# Designing a minibinder against a Gnk2-homologous domain

The surface this binder covers takes in a helix, a neighbouring strand and nearby loops, including the N-terminal stretch. It belongs to the Gnk2-homologous domain of cysteine-rich repeat secretory protein 8 from Arabidopsis thaliana.

Target: SLATFPTSLFSSFQQTLSNKVEQLIILIASKSSLSASTPYYVKDISRVNELEGSYTLDTVVQCSPDLDPANCGVCLRLVVKGLSGCCTNARFAQFYLSKCFLKYDTTGL

Starting binder, 87 residues: NLKAQAEAFKNIAKDPKEKEFLKNAGIRVGQGKEAKKAIEAEVKAQGKEGEAAVQELIEKKKKEMRELLAIMFGIPVSNVSFEFVDD

Backbone model:
């Protein structure tokens, strides 16, 4: 099958990505209380250590500035659910809905 | 197995606010080299070859992914985009 269909190259990648997005949703909520001028854009670079190997996970999330933090979280969780249904093994993906965006890249394998 | 995955995720938006987020959906996936190799192998297994046969299968698979996402989100397929991008 194609690598772009849901077959896992890393046994826990979908959970790792889901956990990362949850962390970034929390960070967005804390940042939105500090600034109105750069709402709801967060970038994170972290090293992930798995039994199958280690990699760098580069993640960007963004929400439309008209969302409150709770609705930004709802939108980003819908993105993660969509990815889990279609495309969990892609090394790079950009996924956008009308009001939010997720991009990730995996490198250093 | 794609239709089984779509059934597992259909109706993921439960209230009117969530549907507002799902009017359009788009995804770009970066697996151009690996996807192309897999498509070329599939074309060869069908007894075919050449760039035209490869491109035809790419378009078929893109359409299948758009249909999957449309079912999952409950939106028209015309509001869904799916692209393979080179990595």
């Amino acid at each position: 099958s194609l690598a772009t269909f849901p077959t896992s190259l890393f046994s826990s990648f979908q959970q790792t990505l889901s956990n990362k997005v949850e962390q970034l949703i929390i960070l967005i909520a804390s940042k939105s209380s500090l600034s109105a001028s750069t709402p709801y854009y967060v970038k994170d670079i972290s090293r992930v250590n798995e039994l199958e190997g280690s990699y760098t996970l580069d993640t960007v999330v963004q929400c439309s500035p008209d969302l409150d933090p709770a609705n930004c979280g709802v939108c980003l969780r819908l993105v993660v659910k969509g990815l889990s249904g279609c495309c969990t093994n892609a090394r790079f993906a950009q996924f956008y809905l009308s009001k939010c965006f997720l991009k990730y890249d995996t490198t250093g394998l | 197995n794609l239709k089984a995955q779509a059934e597992a995720f259909k109706n993921i938006a439960k209230d009117p606010k969530e549907k507002e987020f799902l009017k359009n959906a788009g995804i770009r996936v970066g697996q151009g080299k690996e996807a192309k190799k897999a498509i070329e192998a599939e074309v060869k297994a069908q007894g075919k070859e050449g760039e035209a046969a490869v491109q035809e299968l790419i378009e078929k698979k893109k359409k299948e992914m758009r249909e999957l996402l449309a079912i999952m989100f409950g939106i028209p397929v015309s509001n869904v985009s799916f692209e393979f991008v080179d990595d």

All structures and binding outcomes here are computed, not measured. Each variant is made from, and compared with, the reference, meaning the best design so far. Mutations are always in the binder and carry forward only where stated.

## The edges of the interface

Should I worry about K to H at position 23, N to M at 24 and K to L at 61? None of the original residues touches the target steadily.

Yes, binding is predicted to worsen. Binder M24 lies against target Y96, L97 and S98, and L61 meets target L2, but binder Q31 and L68 lose target A90 and C86. Those losses may outweigh the gains.

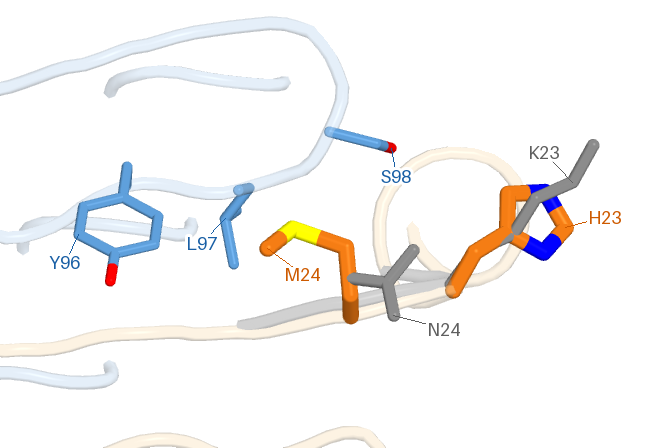
N to M at position 24 and K to H at 23, with old side chains gray, new ones orange, and target Y96, L97 and S98 blue. Each close-up shows one of several predicted models, with close polar atoms joined by dashes; the description keeps to bonds found in a majority of the models.

Would L to I at position 2 and Q to D at 31 make the binder better? The leucine has no lasting contact; the glutamine rests on target A90.

Probably not; predicted binding is slightly worse. Binder D31 meets target T7 and forms a salt bridge with target R91, which may not repay the cost of stripping water from the charges.

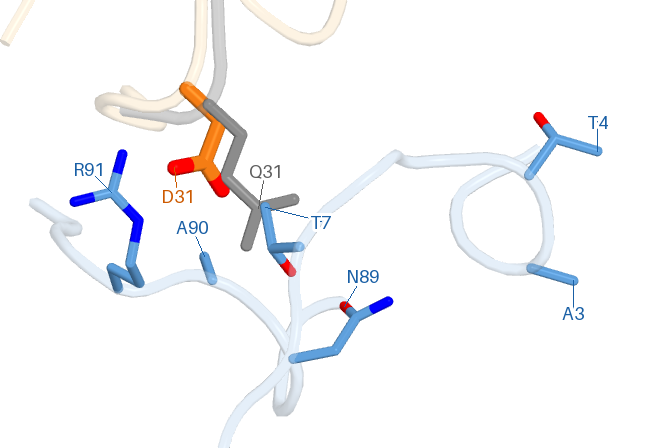
Q to D at position 31, with target T7, A90 and R91.

I can only afford variants that improve binding. Does I to F at position 39 with M to S at 72 qualify? The isoleucine has no steady partner; the methionine covers target G82 and G85.

It doesn't; computed binding is flat. Binder F39 grazes target S1 and the serine loses contact, suggesting that the methionine is dispensable.

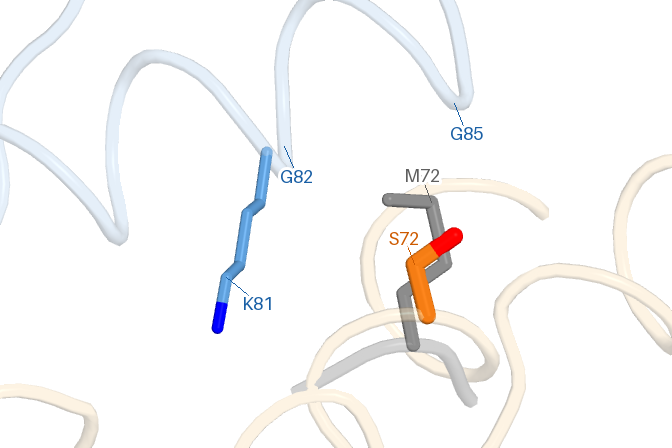
M to S at position 72, with target K81, G82 and G85.

Does I to D at position 12 with S to Y at 81 outperform the reference? The isoleucine touches target L78 and K81; the serine has no regular contact.

No, predicted performance is on par. Binder D12 leaves the target and the tyrosine only brushes target Y96. The binder shifts, bringing its F9 onto target K81, which may compensate.

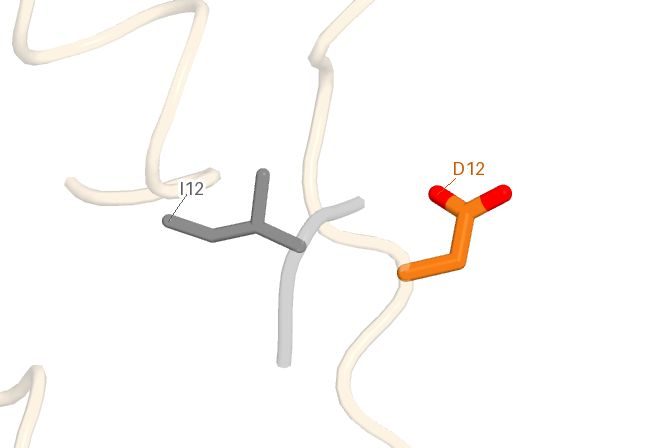
I to D at position 12, with the old binder overlaid on the new pose.

## The binder's first strand and nearby helices

How would you rate Q to E at position 5 with Q to Y at 31? The first glutamine skims target G85; the second rests on target A90.

Beneficial, by prediction, and this becomes the reference. Binder Y31 fits against target L2, C87, N89 and A90, hydrogen bonding to N89 and the L2 backbone. Binder K33 gains a salt bridge to target D105. E5 makes no steady contact, so the broad ring is a plausible contributor, though neither mutation is tested alone.

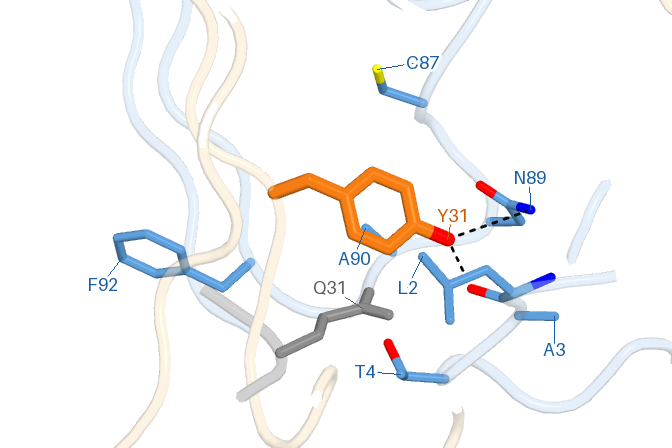
Q to Y at position 31, with target L2, C87, N89 and A90.

Do A to E at position 38 and E to K at 40 do anything to binding? The alanine grazes target L2; the original glutamate has no steady partner.

Yes, they weaken it in the model. Binder E38 only skims target S1 and L2, and the lysine finds no partner. The binder shifts and its I12 loses contacts with target L78 and K81, a possible cause.

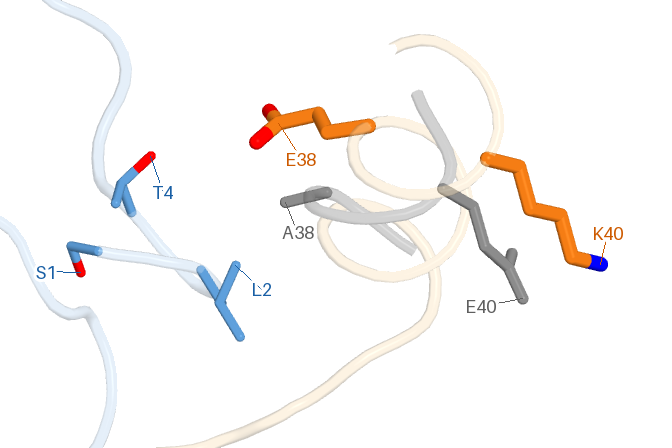
A to E at position 38 and E to K at 40, with target S1, L2 and T4.

Should G to Q at position 26 with A to E at 38 worry me? The glycine lightly touches target Y96, L97 and S98, and the alanine target L2.

No, predicted binding hardly moves. Binder Q26 lies against target Y96, their backbones hydrogen bonded, and E38 meets target T7. Lost contacts between binder I12 and the target helix may offset this.

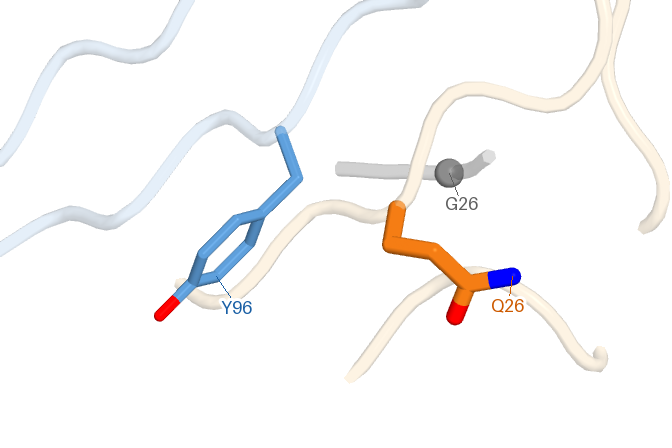
G to Q at position 26, with target Y96.

Would A to E at position 38, K to F at 62 and M to Q at 72 improve the binder? The alanine brushes target L2, the lysine has no lasting contact, and the methionine covers target G82 and G85.

Probably not; modelled binding looks unchanged. Binder E38 reaches target T4, but binder F62 and Q72 make only glancing contacts and Y31 loses target N89. The changes seem to cancel.

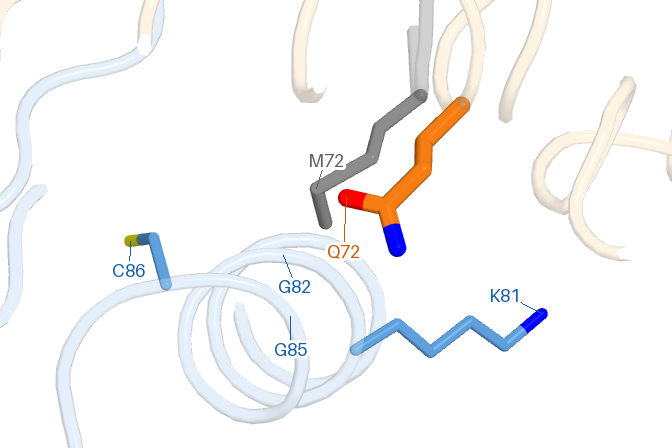
M to Q at position 72, with target G82 and G85.

On a budget reserved for improvements, do G to Q at position 26, A to E at 38 and F to M at 84 qualify? The glycine skims target Y96 through S98; the alanine grazes target L2, which the phenylalanine presses against.

They don't; predicted binding is level. Binder Q26 again pairs with the target Y96 backbone and E38 hydrogen bonds to target T4. Binder M84 loses contact and E18 loses its salt bridge to target K81, perhaps evening things out.

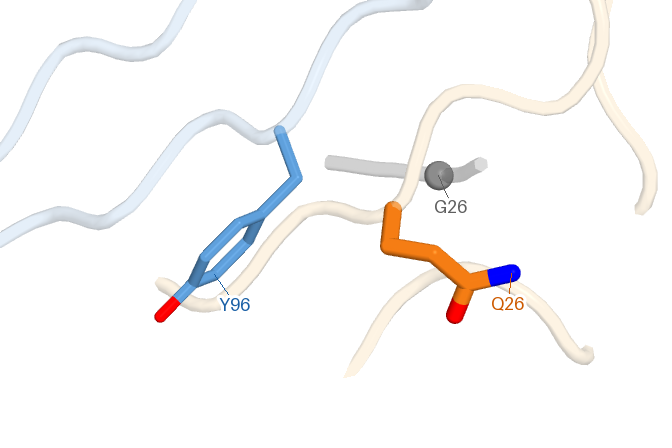
G to Q at position 26, beside target Y96.

## The binder's second helix

Is it correct that K to L at position 3 with L to V at 22 beats the reference? The lysine has no steady contact; the original leucine just reaches target L97.

No, the two are computed to be on par. Position 3 stays unengaged, while binder V22 nestles against target L78 and L97. Binder K17 slips off target N71 and V74, possibly cancelling that hydrophobic gain.

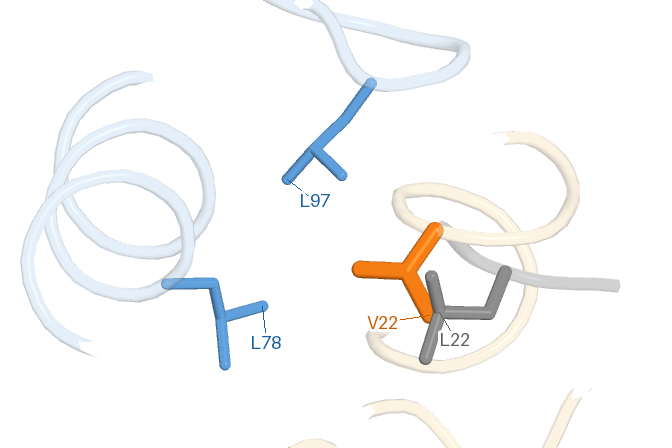
L to V at position 22, with target L78 and L97.

How do K to S at position 17 and E to W at 18 rate? The lysine lies along target N71 and V74; the glutamate touches target L78 and forms a salt bridge with K81.

Harmful, the prediction says. Binder S17 scarcely reaches target N71, and the tryptophan finds no stable contact. Long, charged side chains may suit this helix because they combine packing with polar interactions.

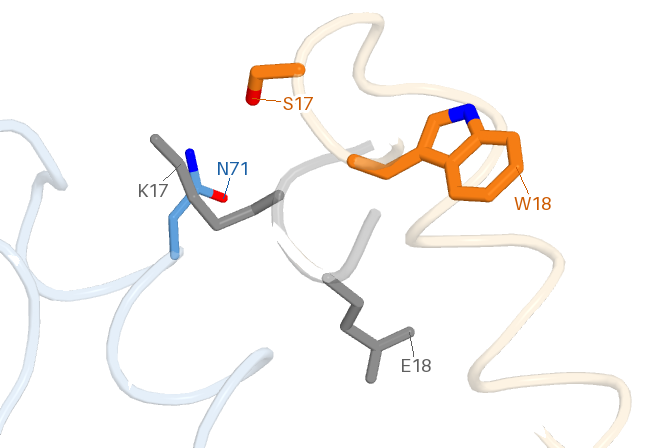
K to S at position 17 and E to W at 18, with target N71.

Do F to Y at position 21 and M to Q at 72 affect binding at all? The phenylalanine sits among target L67, N71, V74, C75 and K99; the methionine covers target G82 and G85.

Yes, they are predicted to weaken it. Binder Y21 keeps those neighbours and adds target L78, but the binder shifts and loses its salt bridge to target K81. Glutamine at 72, barely in contact here, is tolerated elsewhere, so the added hydroxyl may fit this largely nonpolar pocket poorly.

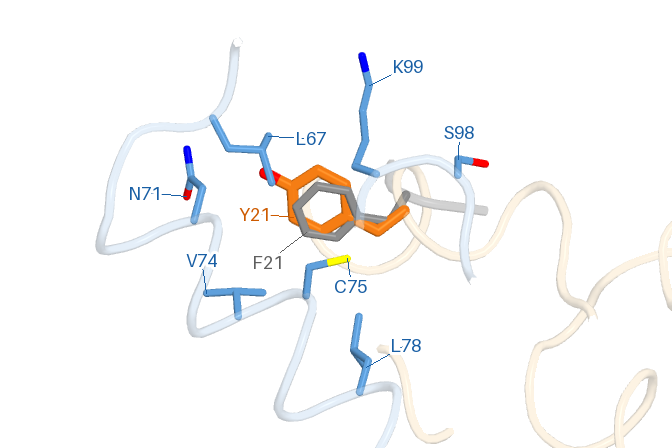
F to Y at position 21, with target L67, V74, C75 and L78.

## The target's strand, helix end and N-terminal loop

Need I worry about I to Y at position 27 with K to F at 33? The isoleucine touches target F95 and L97; the lysine lies on target F92 and pairs with D105's charge.

Yes, predicted binding is far worse. Binder Y27 reaches target L83, C86 and C87, hydrogen bonding to the G82 and L83 backbones, while binder F33 loses contact. The bulkier ring may displace the binder, and the missing salt bridge may add to the cost.

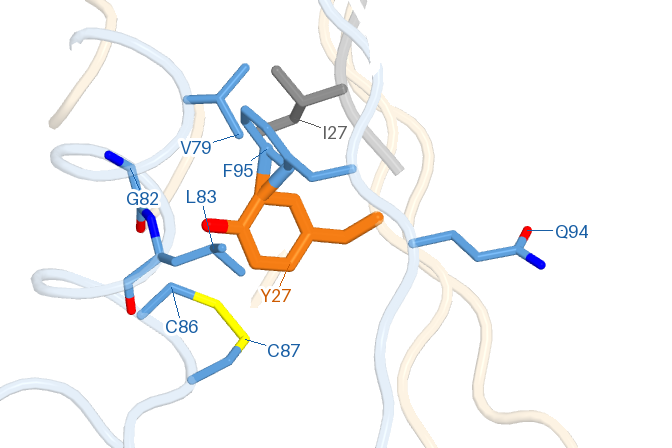
I to Y at position 27, with target G82, L83, C86 and F95.

Would Y to F at position 31, K to L at 48 and M to Q at 72 make a better binder? The tyrosine hydrogen bonds to target L2 and N89, the lysine has no regular partner, and the methionine covers target G82 and G85.

Probably not; computed binding is about the same. Binder F31 keeps target N89 and A90 as neighbours, Q72 touches target G82, and the leucine stays unengaged. The tyrosine's hydrogen bonds appear dispensable.

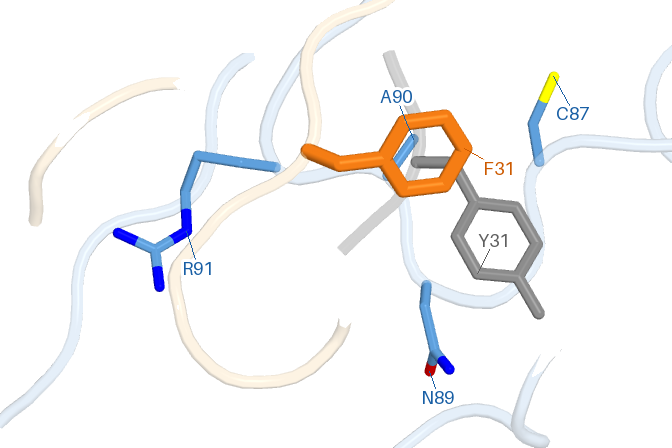
Y to F at position 31, with target N89 and A90.

If I only pay for improvements, do G to Q at position 26, E to A at 34 and M to Q at 72 qualify? The glycine skims target Y96 through S98, the glutamate grazes target T4, and the methionine covers target G82 and G85.

They do; predicted binding rises slightly, making this the reference. Binder Q26 and Q72 hydrogen bond to the backbones of target Y96 and G82 respectively, while the alanine makes no steady contact. Those bonds may help, though neither glutamine brings a gain in earlier combinations.

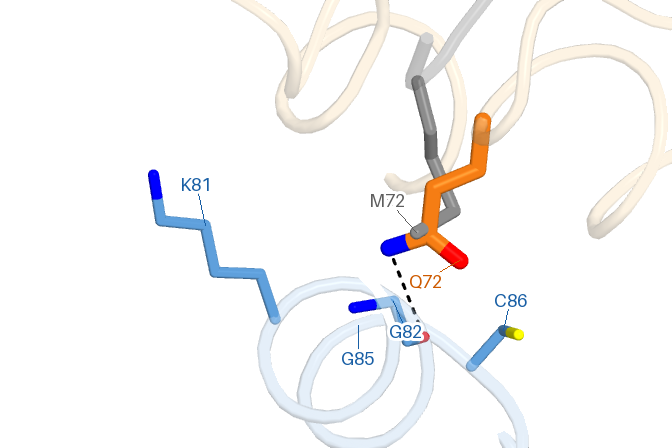
M to Q at position 72, with target G82, G85 and C86.

Does A to E at position 38 with K to F at 62 outperform this reference? The alanine now touches target P6; the lysine has no lasting contact.

It does in the prediction, and both mutations carry forward. Binder E38 keeps target P6 and hydrogen bonds to the T7 backbone, while binder F62 meets target F5. This pair gives no gain earlier, without binder Q26 and A34, so it probably depends on how the target's N-terminal loop sits.

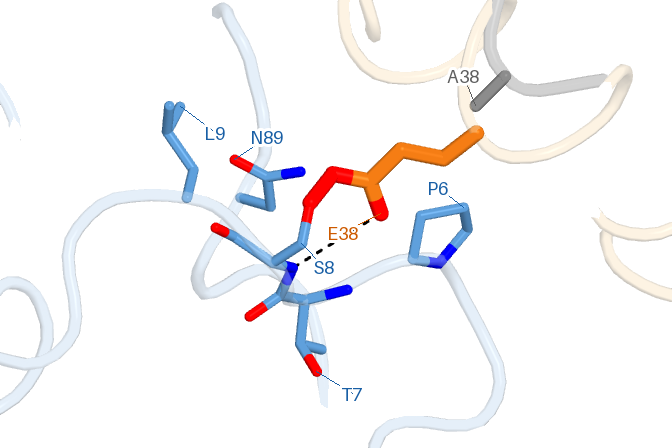
A to E at position 38, with target P6 and T7.

How would you rate Y to I at position 31, G to S at 32 and F to L at 73? The tyrosine touches target F5, N89 and A90, the glycine grazes target R91, and the phenylalanine presses on target G82 and F95.

Very harmful, by prediction. Binder I31 keeps only target F5, S32 meets target R91, and L73 scarcely reaches target G82 and F95. Lost aromatic packing or lost glycine flexibility could be responsible.

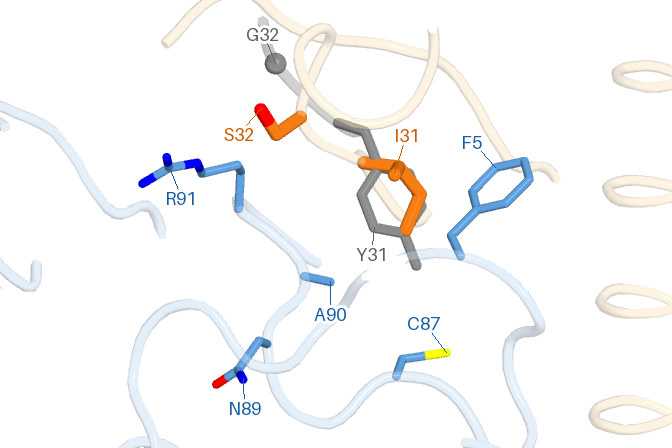
Y to I at position 31 and G to S at 32, with target F5, A90 and R91.

Do E to Q at position 5, Y to K at 31 and E to A at 38 change binding at all? In order, the old residues touch target L2; F5, N89 and A90; and P6 and T7.

Not really; the predicted effect is neutral. Binder K31 hydrogen bonds to the target C86 backbone, while binder Q5 and A38 make only faint contacts. The binder shifts and its F9 settles on target K81 and S84, perhaps making up the difference.

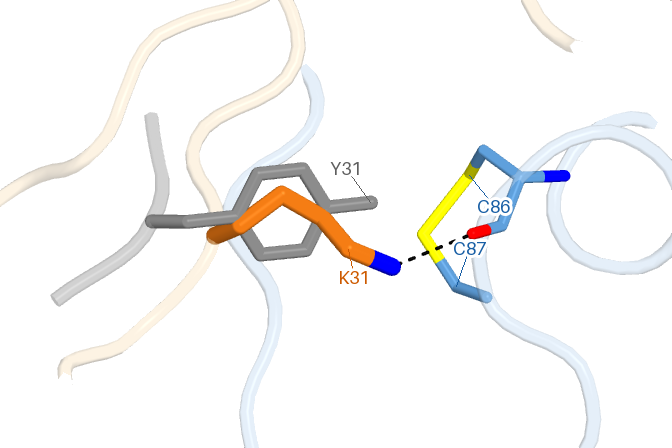
Y to K at position 31, with target C86 and C87.

## The whole interface

The best design carries E5, Q26, Y31, A34, E38, F62 and Q72. It is predicted to bind far better than the start, with a confidently modelled interface.

Final binder: NLKAEAEAFKNIAKDPKEKEFLKNAQIRVGYGKAAKKEIEAEVKAQGKEGEAAVQELIEKKFKEMRELLAIQFGIPVSNVSFEFVDD

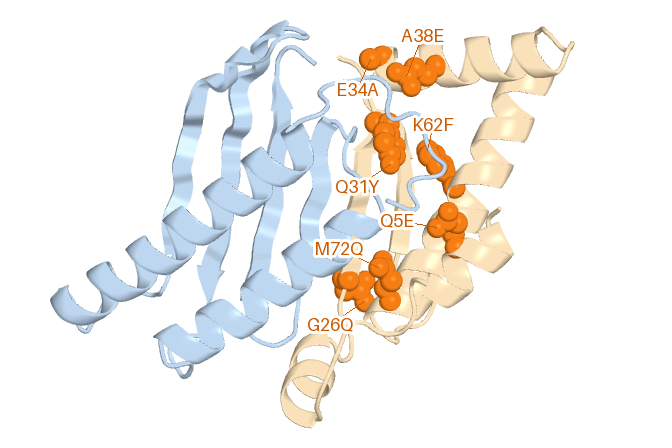
The final complex, with the target pale blue, the binder pale orange and side chains that differ from the start as orange spheres.

What does this target want from a binder?

The predictions favor a hydrophobic centre: binder F21 against target L67, V74, C75 and L78, and binder I27 and F73 against target F95. Long, charged side chains at positions 17 and 18 line the target helix, while binder positions 26, 28 and 30 pair with the target strand through their backbones. Aromatic rings at binder 31 and 62 meet target F5, and glutamate at 38 reaches the target T7 backbone, although 31 and 38 accept alternatives in some combinations. Position 72 tolerates polar side chains.

The predictions disfavor variants that add a hydroxyl at 21, replace both charges at 17 and 18, put aromatic rings at 27 and 33, or shrink 31 and 73 while replacing glycine at 32. Each of these warnings rests on mutations made together, so none is pinned to a single residue.